The site on the target, ferredoxin, posed a problem of mixed charge. Its helices and an adjoining loop set acidic and basic side chains close together, with few nonpolar residues among them, so a charged group on the antibody Fv could meet both a partner and a like charge. All structures and outcomes described here came from computational prediction, and none was measured experimentally.

Target sequence: MSTATLQNTKWQSCIDACMRCAEACEFCATSDLREQDVKMMATCAQINRECAVVCWTSASLMSMDSQFAKQFCRLCADICDACAQECDRHNVDHCKRCAQACRSCAEECRRMAR

Starting Fv: VH: EVQLQQFGAELVKPGASVKISCKASGYSFKSDYNDWVKQSHGKSLEWIGDIGPYIGNTVYNQKFKGKATLTVDKSSSTAYMELRSLTSEDTAIYYCARSSRRLLLHWGQGTSVTVSS VL: DIVMTQSPSSLSVSAGEKVTMSCKSSQSFSKNKDGLIPTAWYQQKPGQPPKLLISGDSKRASGVPDRFTGSGSGTDFTLTISSVQAEDLAVYYCQNVESYPPTFGAGTKLELK

This is the structural model for those sequences.
């Protein structure tokens, strides 16, 4: 099924935001484990992994035009906010990138879930 | 309006524990961190730690590990700090604050803790 | 831990005078993409909690008068009050906001003659 011909720009914008957020969170989680003080980064790594799982799932459900997409995006927005909050603790580039992607994704997910 | 409500004064005996509260209103409690700061009489400010209300995770100043425990109750938008094994060196005013990225945006009025034998 | 060193420890000036107080960090901070250095200044009036005055070395918090100006580079930061008023009697604290723990300076006490 071609989602590009069957969806308006509001849905595709949210799909794109979730995919960017998921990628940023995967990268951030891995990068956290390579930091000098890995114990300081442990909570960030865990929430990054959780957020990535949820964002990938949101993109998938929206791409399927699932009846559950809006409901799942509400959860996704909450988890993206939690992830952004944790990333904001850390003054490193991969955490700053992840936090920004998570905030953008949360905004799109809430708009989509209306 | 953003408010961080702290109560009064606590008079406690050496060796005891005290748990002080900070009730937040006028903003989304989940969105920002809650911080605690110590100010001994006539002395500078010492950051104790922060807690993220959504996850409940904490970062402590190493000086206060084992002394302070931070918790939150999300349903009442209230943050708590418990100080244990109190000594005269713990006599101070303790502020709670709302923070973002370590910046203390709004402060409570403080709770005065006095440890006396 | 990053040490924030403030000078002078106190200032005594007449109303209307310009004052400048200094804060030095034990290590250099980098400007973020907005050109702001991750520091802060707080004002504590007698009997009150501290209040955010300046964030990101130079950005005034909401409601802070234009007479308060922050600046800095590298390890050297300043707070300037262009024309001191009676209500500015306070202790001023600088703070590291770049890293944990977000340490404070010892404060500069402003007194009016």
């Amino acid at each position: 099924m071609s989602t590009a011909t069957l969806q308006n720009t509001k849905w595709q914008s949210c799909i794109d935001a979730c995919m960017r957020c998921a990628e940023a969170c995967e990268f951030c989680a891995t990068s956290d484990l390579r930091e000098q003080d890995v114990k300081m980064m442990a909570t960030c790594a865990q929430i990054n992994r959780e957020c990535a799982v949820v964002c990938w799932t949101s993109a998938s459900l929206m791409s399927m035009d699932s009846q559950f997409a809006k409901q799942f995006c509400r959860l996704c927005a909450d988890i993206c906010d939690a992830c952004a909050q944790e990333c904001d603790r850390h003054n490193v580039d991969h955490c700053k990138r992840c936090a920004q992607a998570c905030r953008s994704c949360a905004e799109e997910c809430r708009r989509m879930a209306r | 309006e953003v408010q961080l409500q702290q109560f009064g004064a606590e008079l406690v005996k050496p060796g005891a524990s005290v748990k002080i509260s900070c009730k937040a209103s006028g903003y989304s409690f989940k969105s920002d961190y809650n911080d605690w700061v110590k100010q001994s009489h006539g002395k500078s400010l010492e950051w104790i730690g922060d807690i993220g209300p959504y996850i409940g995770n904490t970062v402590y100043n190493q000086k206060f590990k084992g002394k302070a425990t931070l918790t939150v109750d999300k349903s009442s938008s209230t943050a708590y700090m418990e100080l244990r094994s109190l000594t005269s060196e713990d006599t101070a005013i303790y502020y709670c604050a709302r923070s973002s990225r370590r910046l203390l945006l709004h402060w409570g009025q403080g709770t005065s803790v006095t440890v006396s034998s | 831990d990053i040490v924030m060193t403030q000078s002078p420890s106190s200032l005594s000036v007449s109303a209307g005078e310009k004052v400048t107080m200094s804060c030095k960090s034990s290590q250099s901070f980098s400007k973020n993409k907005d050109g702001l250095i991750p520091t802060a200044w707080y004002q504590q009036k007698p009997g009150q909690p501290p209040k955010l005055l300046i964030s990101g070395d130079s950005k005034r918090a909401s409601g802070v008068p234009d007479r308060f100006t922050g600046s800095g580079s590298g390890t050297d930061f300043t707070l300037t009050i262009s024309s001191v008023q009676a209500e500015d009697l306070a202790v001023y604290y600088c703070q590291n906001v770049e890293s944990y723990p977000p340490t404070f300076g010892a404060g500069t006490k402003l007194e009016l003659k």

Residues were numbered sequentially along each chain, without an antibody numbering scheme. In the starting model, which served as the first baseline, target Arg89 was surrounded by heavy-chain Tyr33, Asp50, Asn57, Val59 and Arg102 and light-chain Tyr100. Heavy-chain CDR-H1 hydrogen-bonded to target Gln85.

The first variant combined heavy-chain Y33S in CDR-H1 with N57T in CDR-H2 and was predicted to be tolerated. Tyr33 had packed against and hydrogen-bonded to target Gln85 and Arg89, whereas the small serine only grazed Arg89. Thr57 preserved the asparagine's contacts with target Thr43, Glu86 and Arg89. Heavy-chain Arg101 lost its salt bridge to target Asp88, while heavy-chain Lys30 gained one to target Asp78, so losses and gains may have cancelled. The baseline was retained.

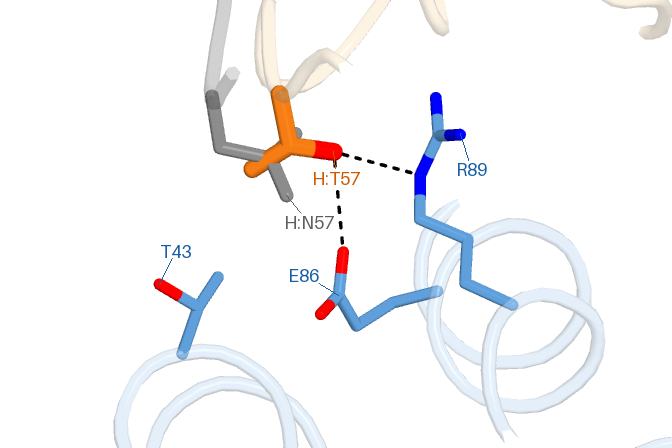
Heavy-chain N57T beside target Thr43, Glu86 and Arg89, with the old side chain in gray, the new one in orange and target residues in blue. Each close-up shows one of several predicted models, with close polar atoms joined by dashes; the description keeps to bonds found in a majority of the models.

With heavy-chain Y33R, predicted affinity decreased. The arginine could not be placed reliably, leaving its contacts unknown. Because the tyrosine had lain against target Arg89, repulsion between positive charges was a plausible cause.

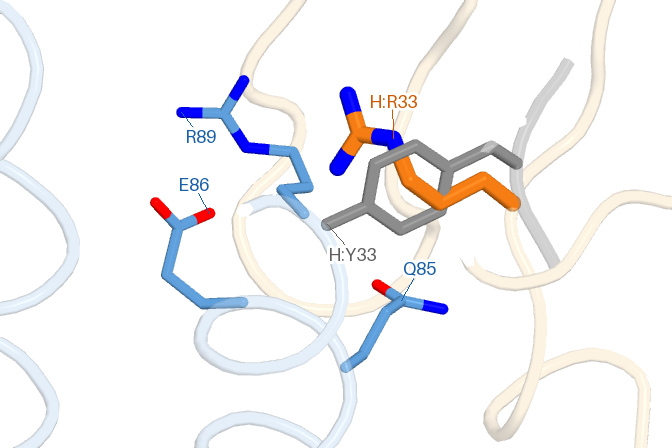
Heavy-chain Y33R with target Gln85, Glu86 and Arg89.

Light-chain Y100L, in CDR-L3, was predicted to be severely damaging. Tyr100 had both packed against target Arg89 and hydrogen-bonded to it. No dependable model of the variant emerged, but leucine lacks the hydroxyl and the flat ring that suit a guanidinium group, and either loss could have mattered.

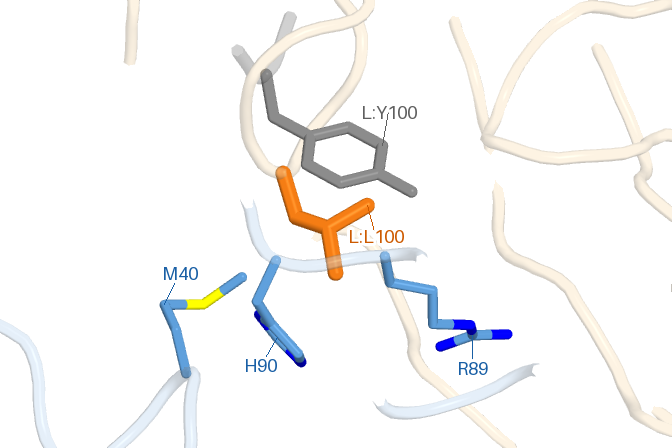
Light-chain Y100L with target Met40, Arg89 and His90.

Pairing heavy-chain I55T with N57R lowered predicted affinity. In the baseline, Ile55 of CDR-H2 rested on target Ile47, and Asn57 engaged target Thr43, Glu86 and Arg89. Threonine would have made a nonpolar contact more polar, and arginine added length and charge. The resulting pose was uncertain, and the decrease could not be assigned to either change.

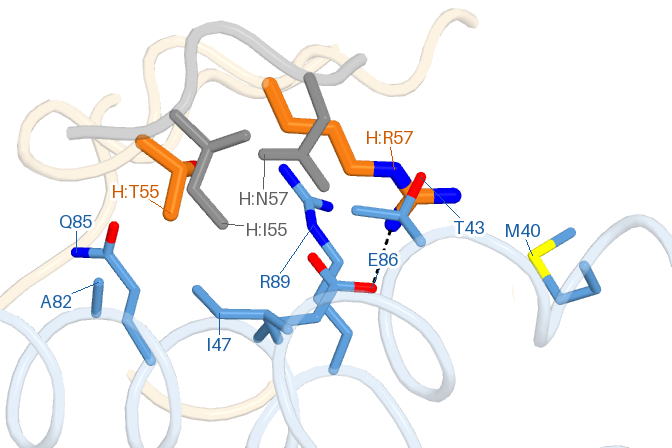
Heavy-chain I55T and N57R among target residues including Thr43, Ile47, Glu86 and Arg89.

Heavy-chain S31N together with N57W produced a large decrease in predicted affinity. Ser31 in CDR-H1 had made a backbone hydrogen bond to target Gln85, and neither replacement was positioned with confidence. A rigid indole may have fitted poorly where Asn57 had hydrogen-bonded to target Glu86, although the two changes were not separated.

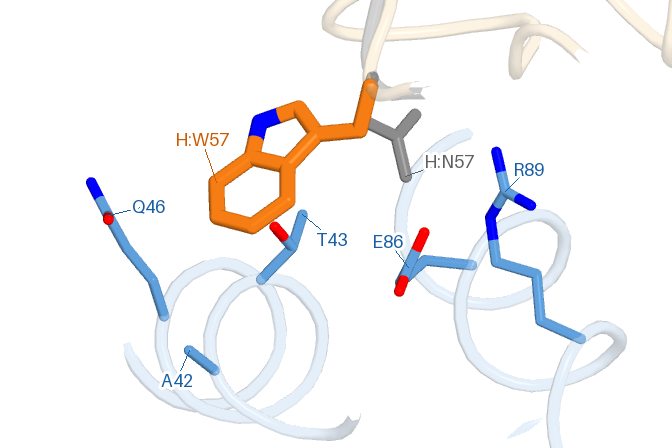
Heavy-chain N57W laid onto the baseline pose, near target Thr43, Gln46, Glu86 and Arg89.

For heavy-chain D50R in CDR-H2, the predicted effect was strongly damaging. Asp50 had formed a salt bridge with target Arg89. The variant gave no trustworthy pose, but reversing the charge presumably turned that attraction into repulsion.

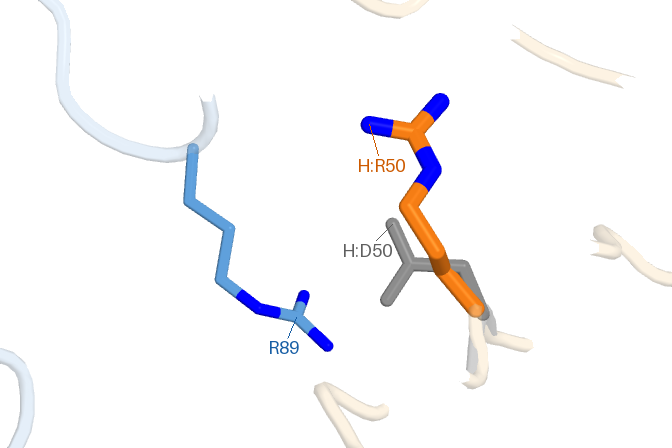
Heavy-chain D50R laid onto the baseline pose, beside target Arg89.

Heavy-chain I55V left predicted affinity essentially unchanged. The shorter valine gave up the packing against target Ile47 and only brushed target Thr43, Ile47 and Ala82, while heavy-chain Val59 gained contact with target Met40. Close packing at position 55 thus appeared dispensable when the residue stayed nonpolar. The starting design remained the baseline.

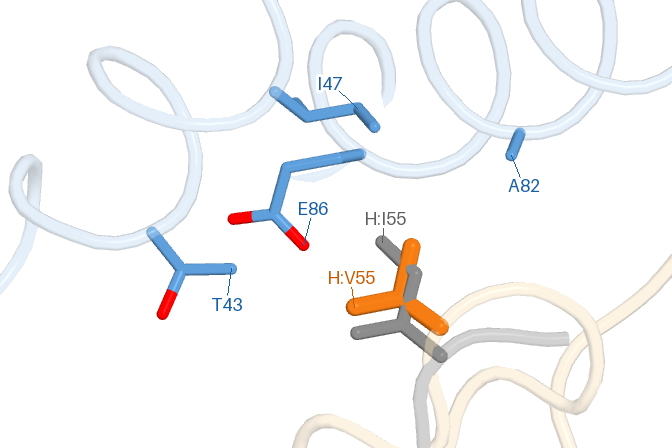
Heavy-chain I55V with target Thr43, Ile47, Ala82 and Glu86.

The combination of heavy-chain Y33F and light-chain K33E was predicted to be advantageous. Phe33 kept the ring's packing on target Gln85 and Arg89 without the tyrosine's hydrogen bonds. In CDR-L1, Lys33 had made no consistent contact, whereas Glu33 packed against target Lys96 and formed a salt bridge with it. Light-chain Tyr100 also gained packing on target Met40. The new charge pair offered a likely explanation, but neither change was tested alone. Both were carried into the new baseline.

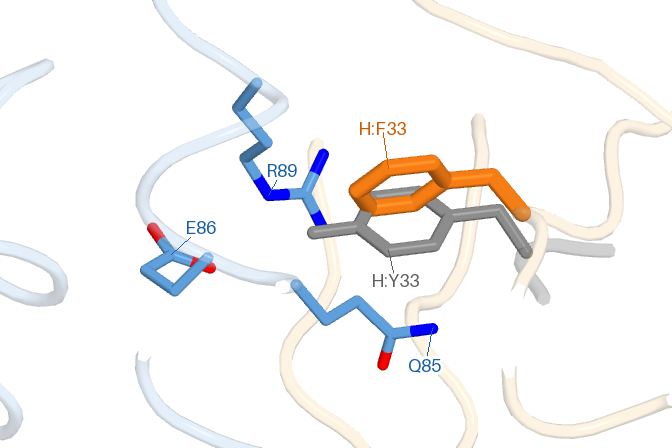
Heavy-chain Y33F with target Gln85, Glu86 and Arg89.

Predicted affinity increased with heavy-chain Y54R in CDR-H2. In the updated baseline, Tyr54 packed on target Asp81, Ala82 and Gln85 and hydrogen-bonded to Asp81. Arginine retained that packing and a backbone hydrogen bond to Gln85, while replacing the neutral bond to Asp81 with a salt bridge. A long cationic side chain seemed to suit this acidic patch, and the variant became the baseline.

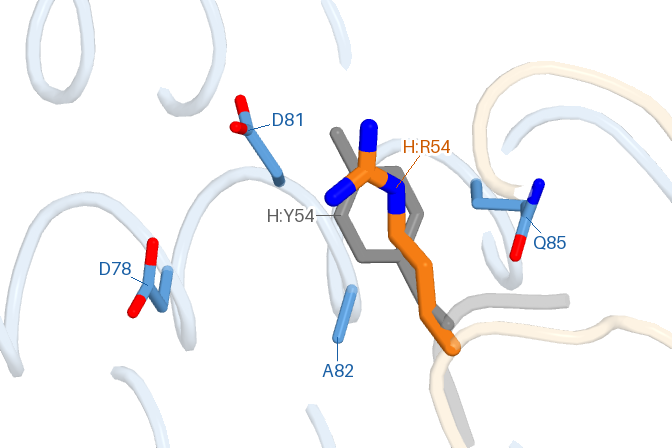
Heavy-chain Y54R with target Asp78, Asp81, Ala82 and Gln85.

Heavy-chain R54F was predicted to be damaging. Phenylalanine still packed on target Asp81 and Ala82, but the salt bridge and the contacts with target Gln85 disappeared, as did the packing of heavy-chain Val59 on target Met40. This suggested that position 54 needed a polar partner for Asp81 as well as bulk. Arg54 was kept.

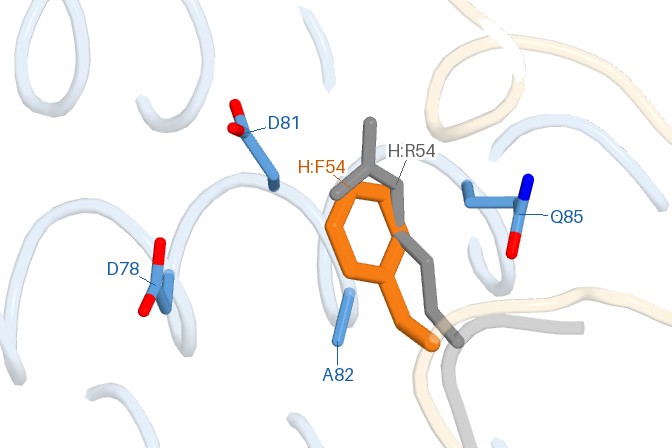
Heavy-chain R54F with target Asp78, Asp81, Ala82 and Gln85.

In CDR-H3, heavy-chain R101Y reduced predicted affinity. Arg101 had formed a salt bridge with target Asp88 while lying near the like charge of target Arg103. Tyrosine removed that potential repulsion and both packed on and hydrogen-bonded to Asp88, but light-chain Glu33 lost its contacts with target Lys96. The lost salt bridges apparently outweighed the relief.

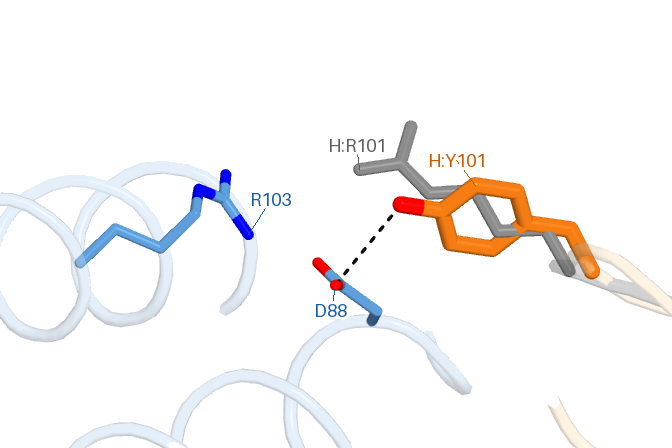
Heavy-chain R101Y with target Asp88 and Arg103.

A decrease in predicted affinity followed heavy-chain P53H in CDR-H2. Proline had scarcely reached target Gln85, whereas histidine hydrogen-bonded to it. A backbone hydrogen bond to Gln85 also passed from heavy-chain Lys30 to heavy-chain Asp32. These contacts did not explain the decrease; the proline may have helped to hold the loop in shape.

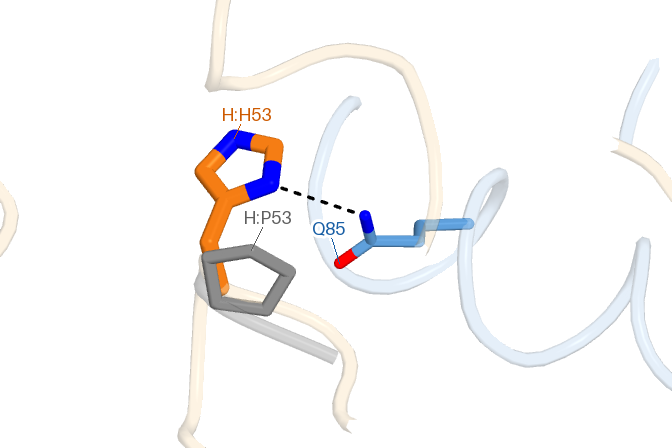
Heavy-chain P53H beside target Gln85.

Heavy-chain D32W in CDR-H1, combined with T58L in CDR-H2, was predicted to be damaging. Before and after, position 32 made only marginal contact with target Gln85, and position 58 with target Arg89. Heavy-chain Ile55 gained packing on target Ile47, but heavy-chain Arg54 lost its backbone hydrogen bond to Gln85, and heavy-chain Asn57 its packing on target Thr43. One or both of the larger side chains may have displaced neighbouring residues.

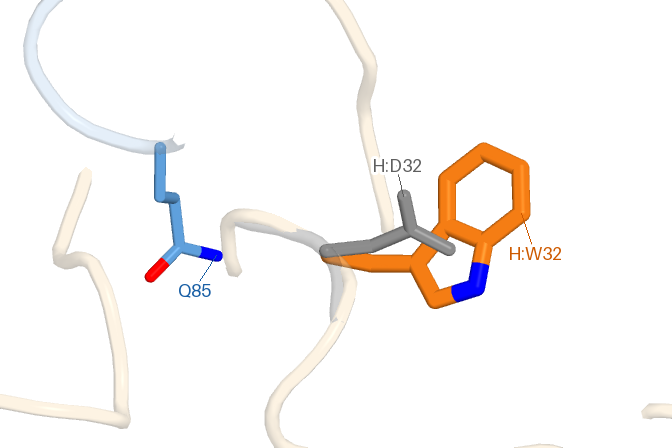
Heavy-chain D32W beside target Gln85.

Heavy-chain N57R, this time alone, raised predicted affinity. Arginine preserved the asparagine's packing on target Thr43 and its backbone hydrogen bond to target Arg89, and it converted the hydrogen bond with target Glu86 into a salt bridge. It also packed along Glu86 and Arg89 and hydrogen-bonded to the backbone of target Met40. These gains seemingly outweighed the nearby positive charge of Arg89, and the change entered the baseline. The earlier decrease with I55T and N57R could have reflected either the threonine or the different background.

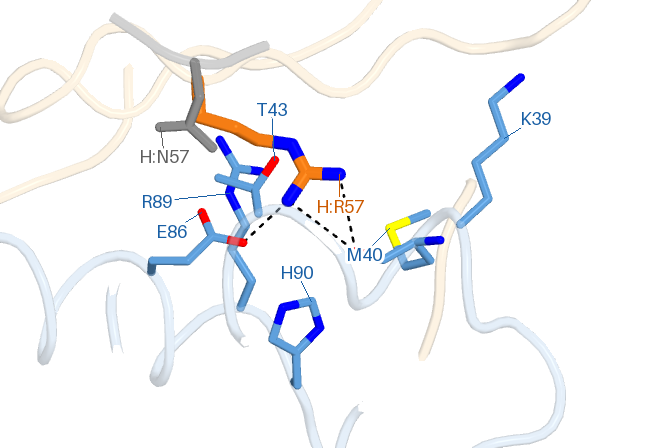
Heavy-chain N57R among target residues including Met40, Thr43, Glu86 and Arg89.

When heavy-chain K30R was combined with R54F, predicted affinity fell sharply. Arg30 in CDR-H1 maintained the lysine's backbone hydrogen bond to target Gln85. Phe54 kept the packing and backbone hydrogen bond of Arg54 but lost the salt bridge to target Asp81, and light-chain Glu33 came close to the like charge of target Asp93. The result agreed with the earlier effect of R54F alone, although the share due to K30R was unresolved. Neither change was adopted.

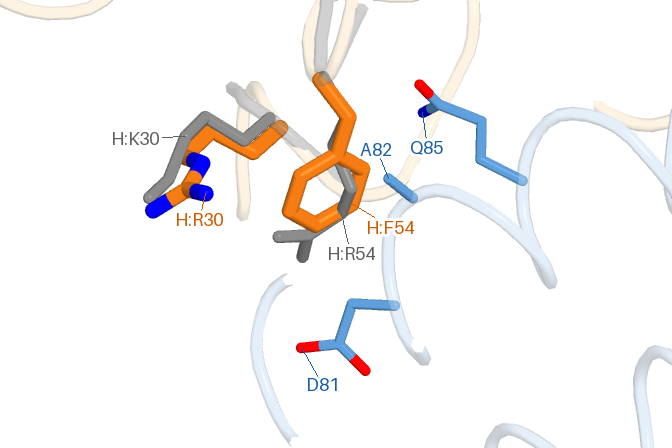
Heavy-chain K30R and R54F with target Asp81, Ala82 and Gln85.

The best design overall carried heavy-chain Y33F, Y54R and N57R and light-chain K33E. Its predicted affinity was far higher than that of the starting design, and its interface was modelled with moderate confidence.

Final Fv: VH: EVQLQQFGAELVKPGASVKISCKASGYSFKSDFNDWVKQSHGKSLEWIGDIGPRIGRTVYNQKFKGKATLTVDKSSSTAYMELRSLTSEDTAIYYCARSSRRLLLHWGQGTSVTVSS VL: DIVMTQSPSSLSVSAGEKVTMSCKSSQSFSKNEDGLIPTAWYQQKPGQPPKLLISGDSKRASGVPDRFTGSGSGTDFTLTISSVQAEDLAVYYCQNVESYPPTFGAGTKLELK

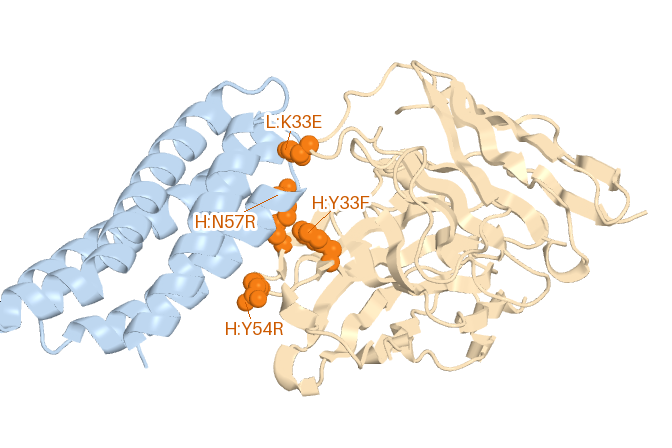
The final complex, with the target in pale blue, the Fv in pale orange and side chains that differ from the start as orange spheres.

Overall, the predictions favored a binder that enclosed target Arg89 and paired the charges around it. Arg89 was best served by an acid at heavy-chain position 50 and a tyrosine at light-chain position 100. Heavy-chain position 33 accepted uncharged residues, with phenylalanine in the best design. Arginines were favored at heavy-chain positions 54, 57 and 101, opposite target Asp81, Glu86 and Asp88, respectively. Glutamate at light-chain position 33 complemented target Lys96, although its benefit was seen only alongside heavy-chain Y33F.

The predictions disfavored arginine at heavy-chain positions 33 and 50, leucine in place of light-chain Tyr100, aromatic replacements for heavy-chain Arg54 or Arg101, and histidine in place of heavy-chain Pro53. With less certainty, because they came from paired changes, they also argued against tryptophan at heavy-chain position 57 and added bulk at the marginal heavy-chain positions 32 and 58.